User: The target is the cytochrome b6-f complex iron-sulfur subunit from Bacillota.

Target sequence: MAKQIECSRRTVLRFAWAGMVAVGGLSVKPLVDYLMSKEDQPRSPLVSYAKSLEEKTDWQHVPNSRVWVKRDDQGIAALVATCTHLGCEVTYHLERKQWLCPCHGSIYDTEGRPVAGPAPKALPRAAVERKADGSLIINTEKQVGLDVRL

Starting antibody Fv, with heavy (HC) and light (LC) chains each numbered sequentially: VH: EVQLLESGGGLVQPGGSLRLSCAASGFTFSSYGMSWVRQAPGKGLEWVSSITARRDLPYYADSVKGRFTISRDNSKNTLYLQMNSLRAEDTAVYYCARLEEKDGGGLTGMDVWGQGTTVTVSS VL: QAVLTQPASLSASPGASASLTCTLRSGISVGKWEIYWYQQKPGSPPQYLLRYFSDSEKQQGSGVPSRFSGSKDASANAGILLISGLQSEDEADYYCMILHDFNLVFGGGTKLTVL

A model of the two together, with the target as the first chain:
């Protein structure tokens, strides 16, 4: 009785598992893509910025985020103020036109390139899209090169 | 052994100039940022200026900007502080200090200090 | 508003522990800053004691006894220098320092008296 039930349960699980694999390979592709997309998602969410940035600006902080945005002659850029050494938040100094990591003394130029200290590479740049209402959305999940503009 | 030896202090009138030197030995001077820190009689420590190891980027306290110039000569293992337009409130012991190396010579805290040199600005 | 605030003095008995605080100004969160600590005895230059960012990111200065340690109190927005097993030679001025806005900013210092 108990052995037959355990064997039947194991047999049902093997058939269910085998059937789920076969059906999964053919009909659950969208579900697998969804699950893989969830597991691969960056931790940072999409960030909204209400201003349109139609005129040139220096780096502007997006409230409640580590995102900064600017408009230069080439267009709109977004930067994530996360130090590439160990991930501390960096700050921008308007007069010096430089970024400083207070944790280990890394210094970056205006574009976010390292100029001194332990940081090995430039501050991350994020993709920018304009919404229908003219506001901006910054996808911190999508890194772009330093020369990319909206 | 790491050593920092300041020199060039002395008595100077207000509006005068003075150049401090700091001779470094016992380490690869060009690999480290350097600082000047001062202490007025009976007072606490006050940062004056720092210079990074790479690109010799100078940084100054607001109280000395435009009057003081930090520089270094890596071939002589020597740090300098040119002090112009001196004021009575610049009277202090001036310490040379080495910035801690954290891969790449950034702007960090000090790990080695000299004995100091005294600057007195008085009529 | 001072960037760093330290009590002017603190007294403790030999063999006891002293907890020296370094409080950051409102708007500067202690969790984001590496805090350096310095000791200065009368007539002598300052000496580097230690730096503390976190338990995994800290350093003891060369030759500094292990009874000196750093920590942070997030609820008080303060860095802490703990000196355990106090000895008469620990009587000194103690300064904290952070790198803030491209400045190396010192606290006002605490005079520790060992009675």
């Amino acid at each position: 009785m108990a052995k037959q039930i355990e064997c039947s349960r194991r047999t049902v699980l093997r058939f269910a598992w085998a059937g789920m694999v076969a059906v999964g390979g053919l009909s659950v592709k969208p579900l697998v893509d969804y699950l893989m997309s969830k597991e691969d998602q960056p931790r940072s969410p999409l960030v909204s910025y209400a201003k349109s940035l139609e005129e040139k600006t220096d780096w502007q902080h997006v409230p409640n985020s580590r995102v900064w945005v600017k408009r230069d002659d080439q267009g709109i850029a977004a930067l994530v103020a996360t130090c590439t050494h160990l991930g501390c938040e960096v700050t921008y100094h308007l007069e010096r036109k430089q970024w400083l990591c207070p944790c280990h003394g890394s210094i970056y130029d205006t574009e976010g390139r390292p100029v001194a200290g332990p940081a090995p590479k430039a501050l991350p740049r994020a993709a920018v899209e304009r919404k229908a209402d003219g506001s901006l959305i910054i996808n911190t999940e999508k890194q772009v090169g330093l020369d990319v503009r909206l | 052994e790491v050593q920092l030896l300041e020199s060039g202090g002395g008595l100077v009138q207000p509006g005068g100039s003075l150049r401090l030197s700091c001779a470094a030995s016992g380490f690869t001077f060009s690999s480290y940022g350097m600082s000047w820190v001062r202490q007025a009689p009976g007072k606490g420590l006050e940062w004056v200026s720092s210079i990074t190891a790479r690109r010799d980027l100078p940084y100054y306290a607001d109280s000395v900007k435009g009057r003081f110039t930090i520089s270094r000569d890596n071939s002589k293992n020597t740090l300098y502080l040119q002090m112009n337009s001196l004021r009575a409130e610049d009277t202090a012991v001036y310490y040379c200090a080495r910035l801690e190396e954290k891969d790449g010579g950034g702007l960090t805290g000090m790990d080695v200090w000299g004995q100091g040199t005294t600057v007195t600005v008085s009529s | 508003q001072a960037v760093l605030t330290q009590p002017a003095s603190l007294s403790a008995s030999p063999g006891a522990s002293a907890s020296l605080t370094c409080t950051l100004r409102s708007g500067i969160s202690v969790g984001k800053w590496e805090i350096y600590w310095y000791q200065q005895k009368p007539g002598s230059p300052p000496q580097y004691l230690l730096r503390y960012f976190s338990d995994s990111e800290k350093q003891q200065g060369s030759g500094v006894p292990s009874r000196f340690s750093g920590s942070k109190d997030a609820s008080a927005n303060a860095g802490i220098l703990l000196i355990s097993g106090l000895q008469s030679e620990d009587e000194a001025d103690y300064y904290c320092m952070i790198l803030h806005d491209f400045n190396l900013v010192f606290g006002g210092g605490t005079k520790l008296t060992v009675l």

Reply: All structures and binding effects here are predicted, and none are measured.

User: Does LC E34M/F102I raise, lower or preserve binding to the target?

Reply: It lowers predicted binding. LC Glu34 only grazes the target, but LC Phe102 nestles among target His93, Arg96, Gln98, Leu100 and Ile107. Isoleucine may cover that broad patch less well than a flat ring, though the variant has no reliable pose and either substitution could be responsible. The starting design stays.

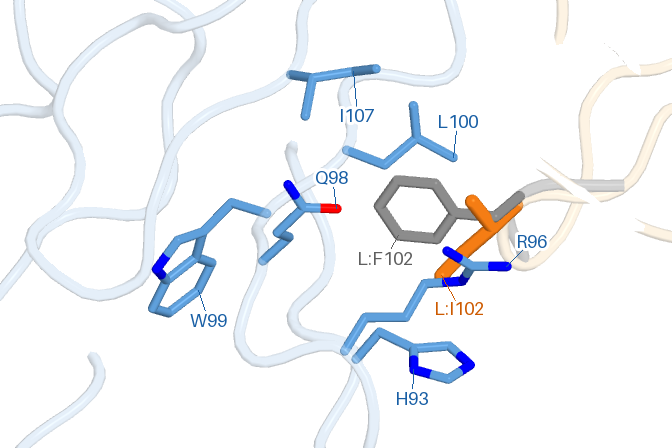
LC F102I, overlaid on the earlier pose, with the old side chain gray, the new one orange and target residues, including His93, Leu100 and Ile107, blue. The close-ups each come from a single predicted structure, whose polar contacts are dashed; the text counts only contacts that most of the models share.

User: True or false: HC T52W/D103L would cost the binder some of its binding.

Reply: True, the prediction is a loss. HC Thr52 just reaches target Ile107, and HC Asp103 rests against target Pro118. Those nonpolar neighbors might seem to welcome hydrophobic partners, but tryptophan may need more room than there is. The variant cannot be placed confidently, so that remains a guess.

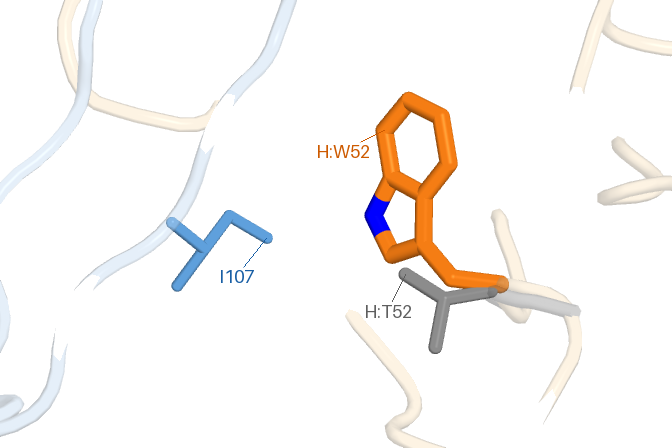
HC T52W, overlaid on the earlier pose, beside target Ile107.

User: Would you expect LC W33Y/E57D to loosen the binder's hold?

Reply: No, the modelled hold tightens, making this the best design so far. LC Tyr33 lies against target Pro102 as tryptophan did, and LC Asp57 keeps the hydrogen bond to target His104. LC Phe102 also gains contact with target Trp99. Smaller side chains of similar chemistry may let the light chain settle better, but neither can be credited alone.

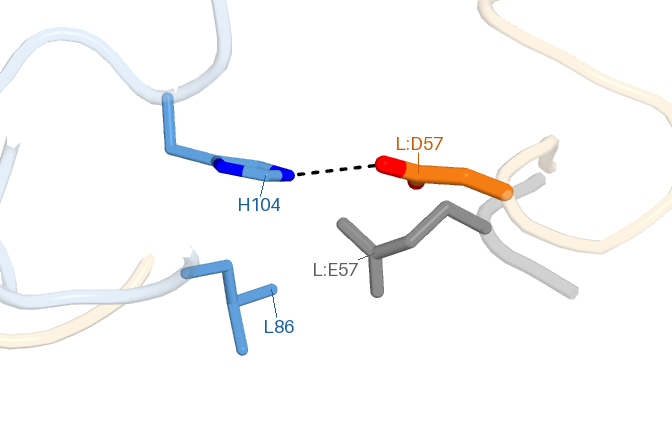
LC E57D with target Leu86 and His104.

User: Does HC D103G/G105R weaken or strengthen binding?

Reply: It weakens predicted binding, and the pair is dropped. Glycine at HC 103 gives up the aspartate's packing against target Pro118. HC Arg105, like the glycine before it, only skims target Ala116 and Gly117, so the loop appears to take on a large charged side chain for no return.

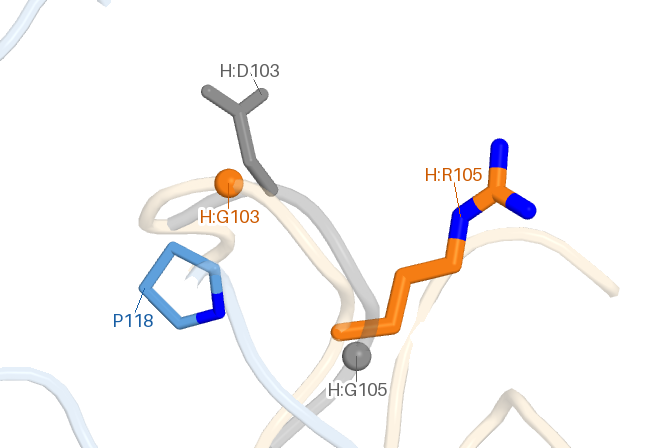
HC D103G/G105R near target Pro118, with the old binder overlaid on the new pose.

User: Is binding raised, lowered or preserved by HC L107K with LC D101R?

Reply: It is predicted to fall sharply. HC Leu107 makes a backbone-to-backbone hydrogen bond with target Gly105 and leans on target Ile107, while LC Asp101 lightly touches target His93 and Leu100. No dependable pose emerges for the variant. Long, positively charged side chains may be poorly suited to this partly nonpolar surface.

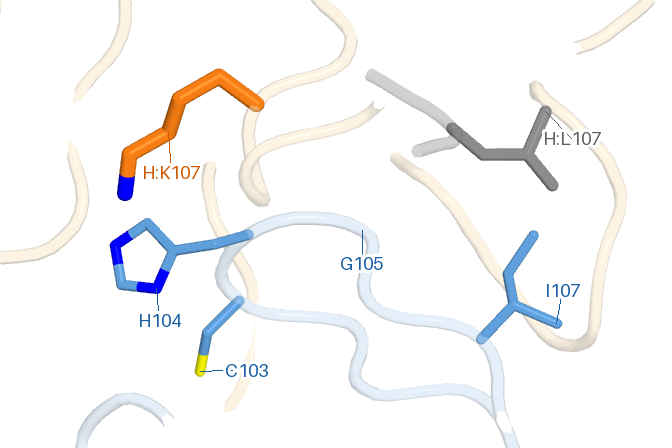
HC L107K, overlaid on the earlier pose, near target Gly105 and Ile107.

User: True or false: HC D103H/G106Y would cost some binding.

Reply: True, and the computed loss is large. HC Asp103 sits against target Pro118, and HC Gly106 brushes target Gly105, Ala116 and Gly117. Glycine permits tight turns and close approaches that tyrosine may prevent, but the new contacts are too uncertain to confirm this.

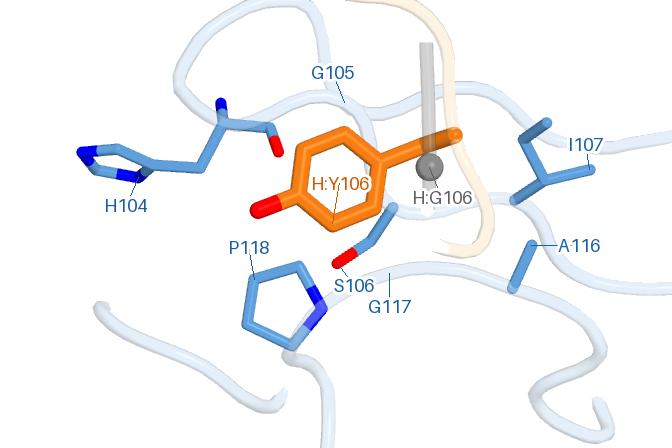
HC G106Y, overlaid on the earlier pose, near target Gly105, Ala116 and Gly117.

User: Would you expect HC E101G with LC E34M to loosen the hold?

Reply: No, the predicted hold is much tighter, and both join the best design so far. Where LC Glu34 only grazed target Pro102 and Cys103, methionine packs against the cysteine, plausibly a better match for an uncharged spot. HC 101 has no steady target contact before or after, though glycine may alter the loop, since HC Lys102 loses its packing with target His104. LC E34M also appears in the first round's loss, so its company evidently matters.

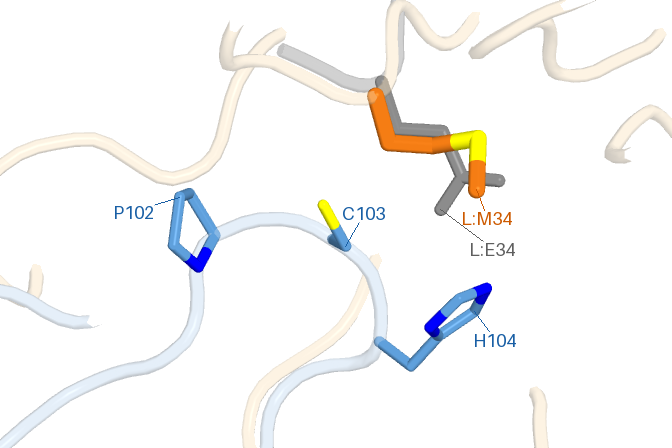
LC E34M with target Pro102, Cys103 and His104.

User: Does LC F53H/D57N weaken or strengthen binding?

Reply: It weakens modelled binding. LC Phe53 covers target Cys88 and Cys103, whereas the smaller, more polar histidine keeps only Cys103. LC Asn57 still hydrogen-bonds to target His104, but without aspartate's charge. Either difference could explain the loss.

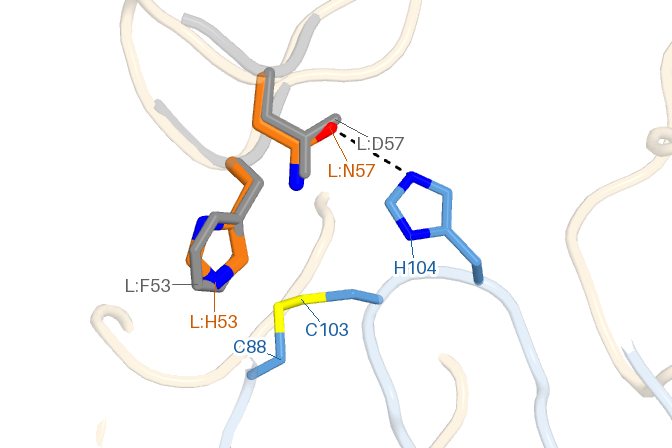
LC F53H/D57N with target Cys88, Cys103 and His104, the old binder overlaid on the new pose.

User: Indicate whether HC L107T with LC K32F raises, lowers or preserves binding.

Reply: It greatly lowers predicted binding. HC Thr107 loses the backbone hydrogen bond to target Gly105, perhaps because a side chain branching near the backbone shifts the loop. LC Phe32 gives up lysine's salt bridge to target Glu89 and only skirts target Pro102 and Cys103. A new hydrogen bond from LC Asp101 to target His93 does not compensate.

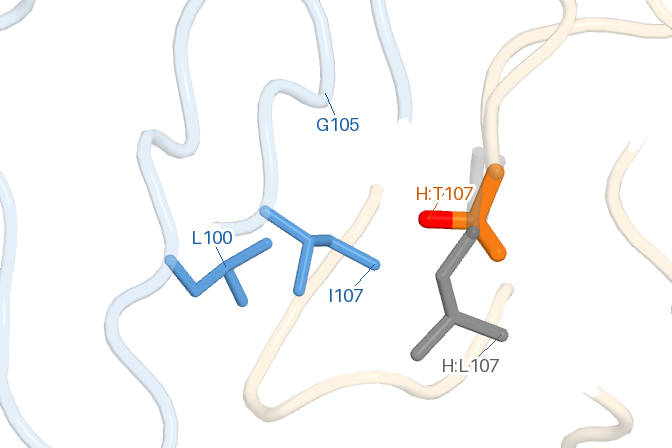
HC L107T with target Leu100, Gly105 and Ile107.

User: True or false: HC G106I with LC F102D would cost the binder some binding.

Reply: True, a great deal in the prediction. The ring of LC Phe102, spread over the target patch around Trp99, Leu100 and Ile107, becomes a small charged group. HC 106 gains bulk where glycine passed close to target Gly105. Both are plausible causes, and there is no trustworthy pose to separate them.

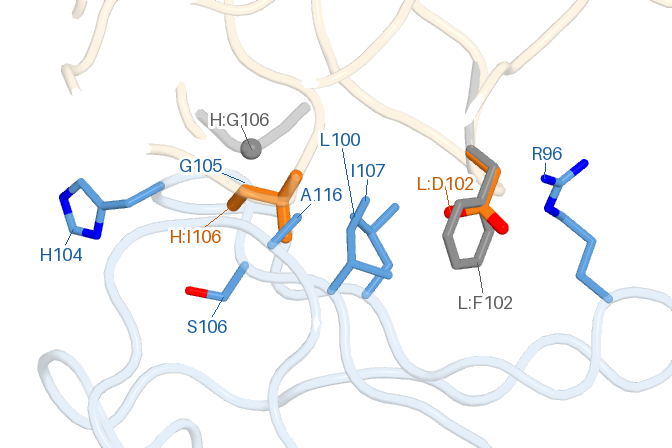
LC F102D and HC G106I, overlaid on the earlier pose, near target Arg96, Leu100, Gly105 and Ile107.

User: Would you expect HC D103E with LC D57E to loosen the hold?

Reply: No, the computed hold is about unchanged, and the best design so far stays. HC Asp103 by now only grazes target Gly117 and Pro118, as does glutamate. LC Glu57 keeps the hydrogen bond to target His104, and both it and LC Met34 add packing there, without evident benefit.

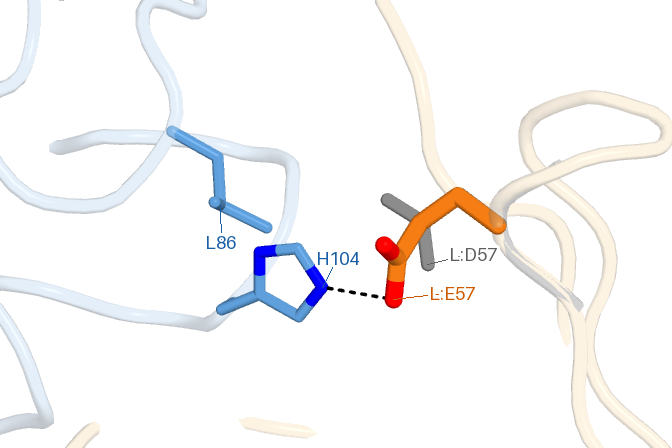
LC D57E with target Leu86 and His104.

User: Does HC G106T with LC L99M weaken or strengthen binding?

Reply: It is predicted to weaken it. HC Thr106 hydrogen-bonds to the backbone of target Gly105 and packs where glycine hardly touched, and LC Asp101 gains packing with target His93. However, HC Leu107 loses its own backbone bond to target Gly105, HC Thr52 leaves target Ala116, and LC 99 shifts from target Leu100 to Pro102 and Cys103. The new contacts seem to displace more useful ones.

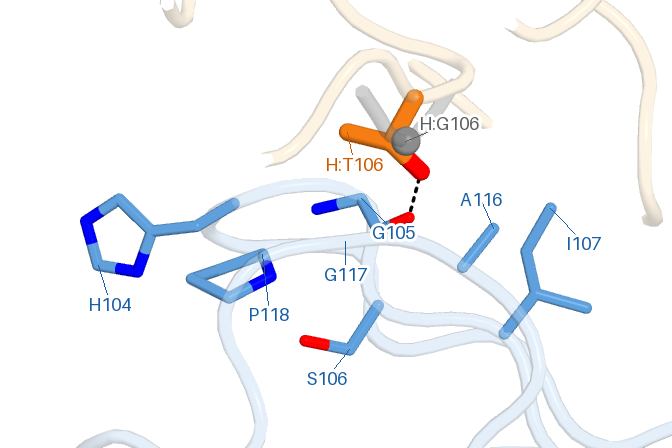
HC G106T near target Gly105, Ala116 and Gly117.

User: Does HC R55I with LC K32M raise, lower or preserve binding?

Reply: It roughly preserves predicted binding, and neither substitution is kept. HC Ile55 only brushes target Val115, where arginine packed. LC Met32 lies against target Glu89 in place of the salt bridge. That bridge therefore looks dispensable, suggesting that the earlier loss with HC L107T and LC K32F owes more to the threonine or to phenylalanine's shape.

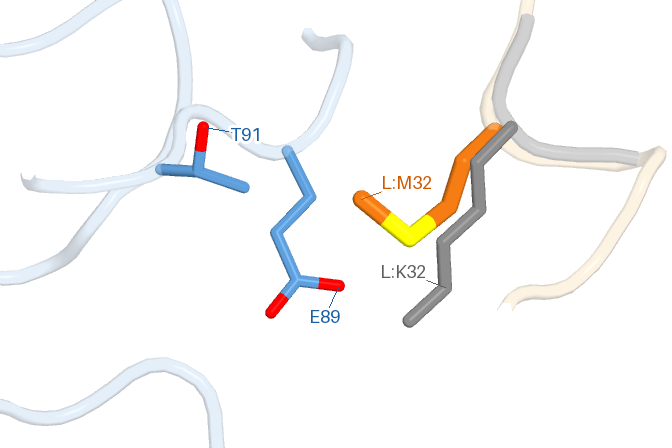
LC K32M with target Glu89 and Thr91.

User: True or false: LC M34E/D57E would cost some binding.

Reply: True, modelled binding drops steeply. LC Glu34 loses methionine's packing against target Cys103, and LC Glu57 makes no hydrogen bond to target His104. Since LC D57E is tolerated in an earlier round with Met34 present, losing methionine is the likelier cause, and it may also unsettle the bond at LC 57.

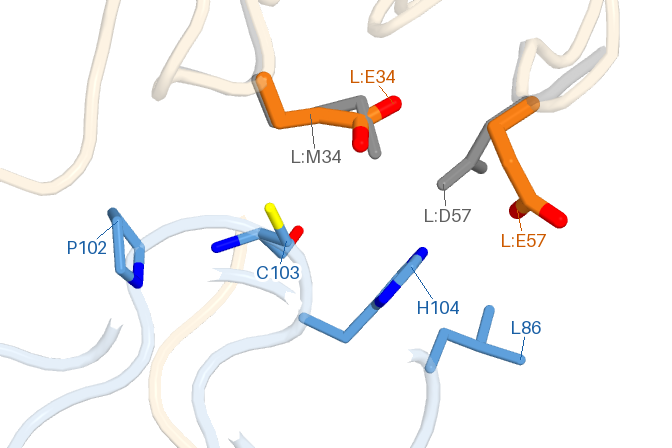
LC M34E/D57E with target Leu86, Pro102, Cys103 and His104.

User: Would you expect HC G104S with LC F53Y to loosen the hold?

Reply: No, the expected hold is about the same, and the pair is not carried forward. HC Ser104 retains the backbone hydrogen bond to target Gly117 and adds packing there. LC Tyr53 spans target Cys88 and Cys103 like phenylalanine, and LC Met34 gains contact with target His104. Both replacements appear to do the existing jobs.

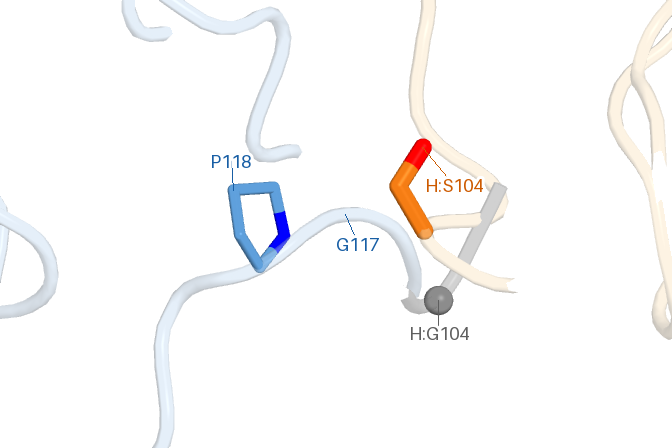
HC G104S with target Gly117 and Pro118.

User: Does HC G105L/L107H weaken or strengthen binding?

Reply: It weakens computed binding. Where glycine barely reached the target, HC Leu105 forms a backbone hydrogen bond with target Gly117 and packs against it and Pro118. But HC His107 loses leucine's backbone bond to target Gly105, which may outweigh those gains.

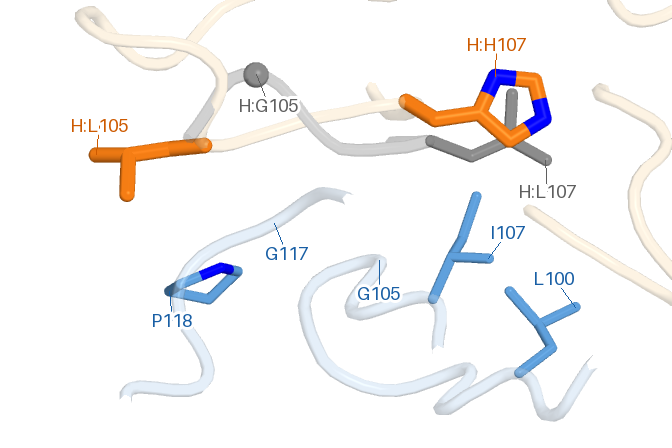
HC G105L/L107H near target Gly105, Ile107, Gly117 and Pro118.

User: Which design is best overall?

Reply: The one carrying HC E101G and LC W33Y/E34M/E57D. It is predicted to bind far better than the start, with moderate confidence in the modelled interface.

Final sequence: VH: EVQLLESGGGLVQPGGSLRLSCAASGFTFSSYGMSWVRQAPGKGLEWVSSITARRDLPYYADSVKGRFTISRDNSKNTLYLQMNSLRAEDTAVYYCARLEGKDGGGLTGMDVWGQGTTVTVSS VL: QAVLTQPASLSASPGASASLTCTLRSGISVGKYMIYWYQQKPGSPPQYLLRYFSDSDKQQGSGVPSRFSGSKDASANAGILLISGLQSEDEADYYCMILHDFNLVFGGGTKLTVL

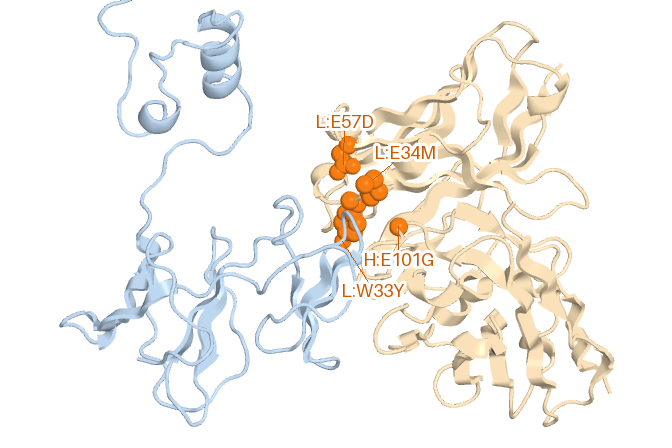
The final complex, with the target pale blue, the binder pale orange and side chains that differ from the start as orange spheres.

User: What does this target want from a binder?

Reply: The predictions favor uncharged packing around target Cys88, Pro102 and Cys103: tyrosine at LC 33, methionine at LC 34, and phenylalanine or tyrosine at LC 53. They also favor an acidic LC 57 hydrogen-bonded to target His104, LC Leu99 against target Leu100, and LC Phe102 across the patch containing target His93, Trp99 and Ile107.

In the heavy chain's third binding loop, they favor backbone hydrogen bonds from a small HC 104 to target Gly117 and from HC Leu107 to target Gly105, with glycine at HC 106 and possibly HC 101. HC 55 and LC 32 appear to allow some variation.

Predicted binding falls in every round that enlarges HC Gly106 or replaces HC Leu107 or LC Phe102, and when glutamate returns to LC 34, so those changes are best avoided. Because the substitutions all come in pairs, each single-position preference remains an inference.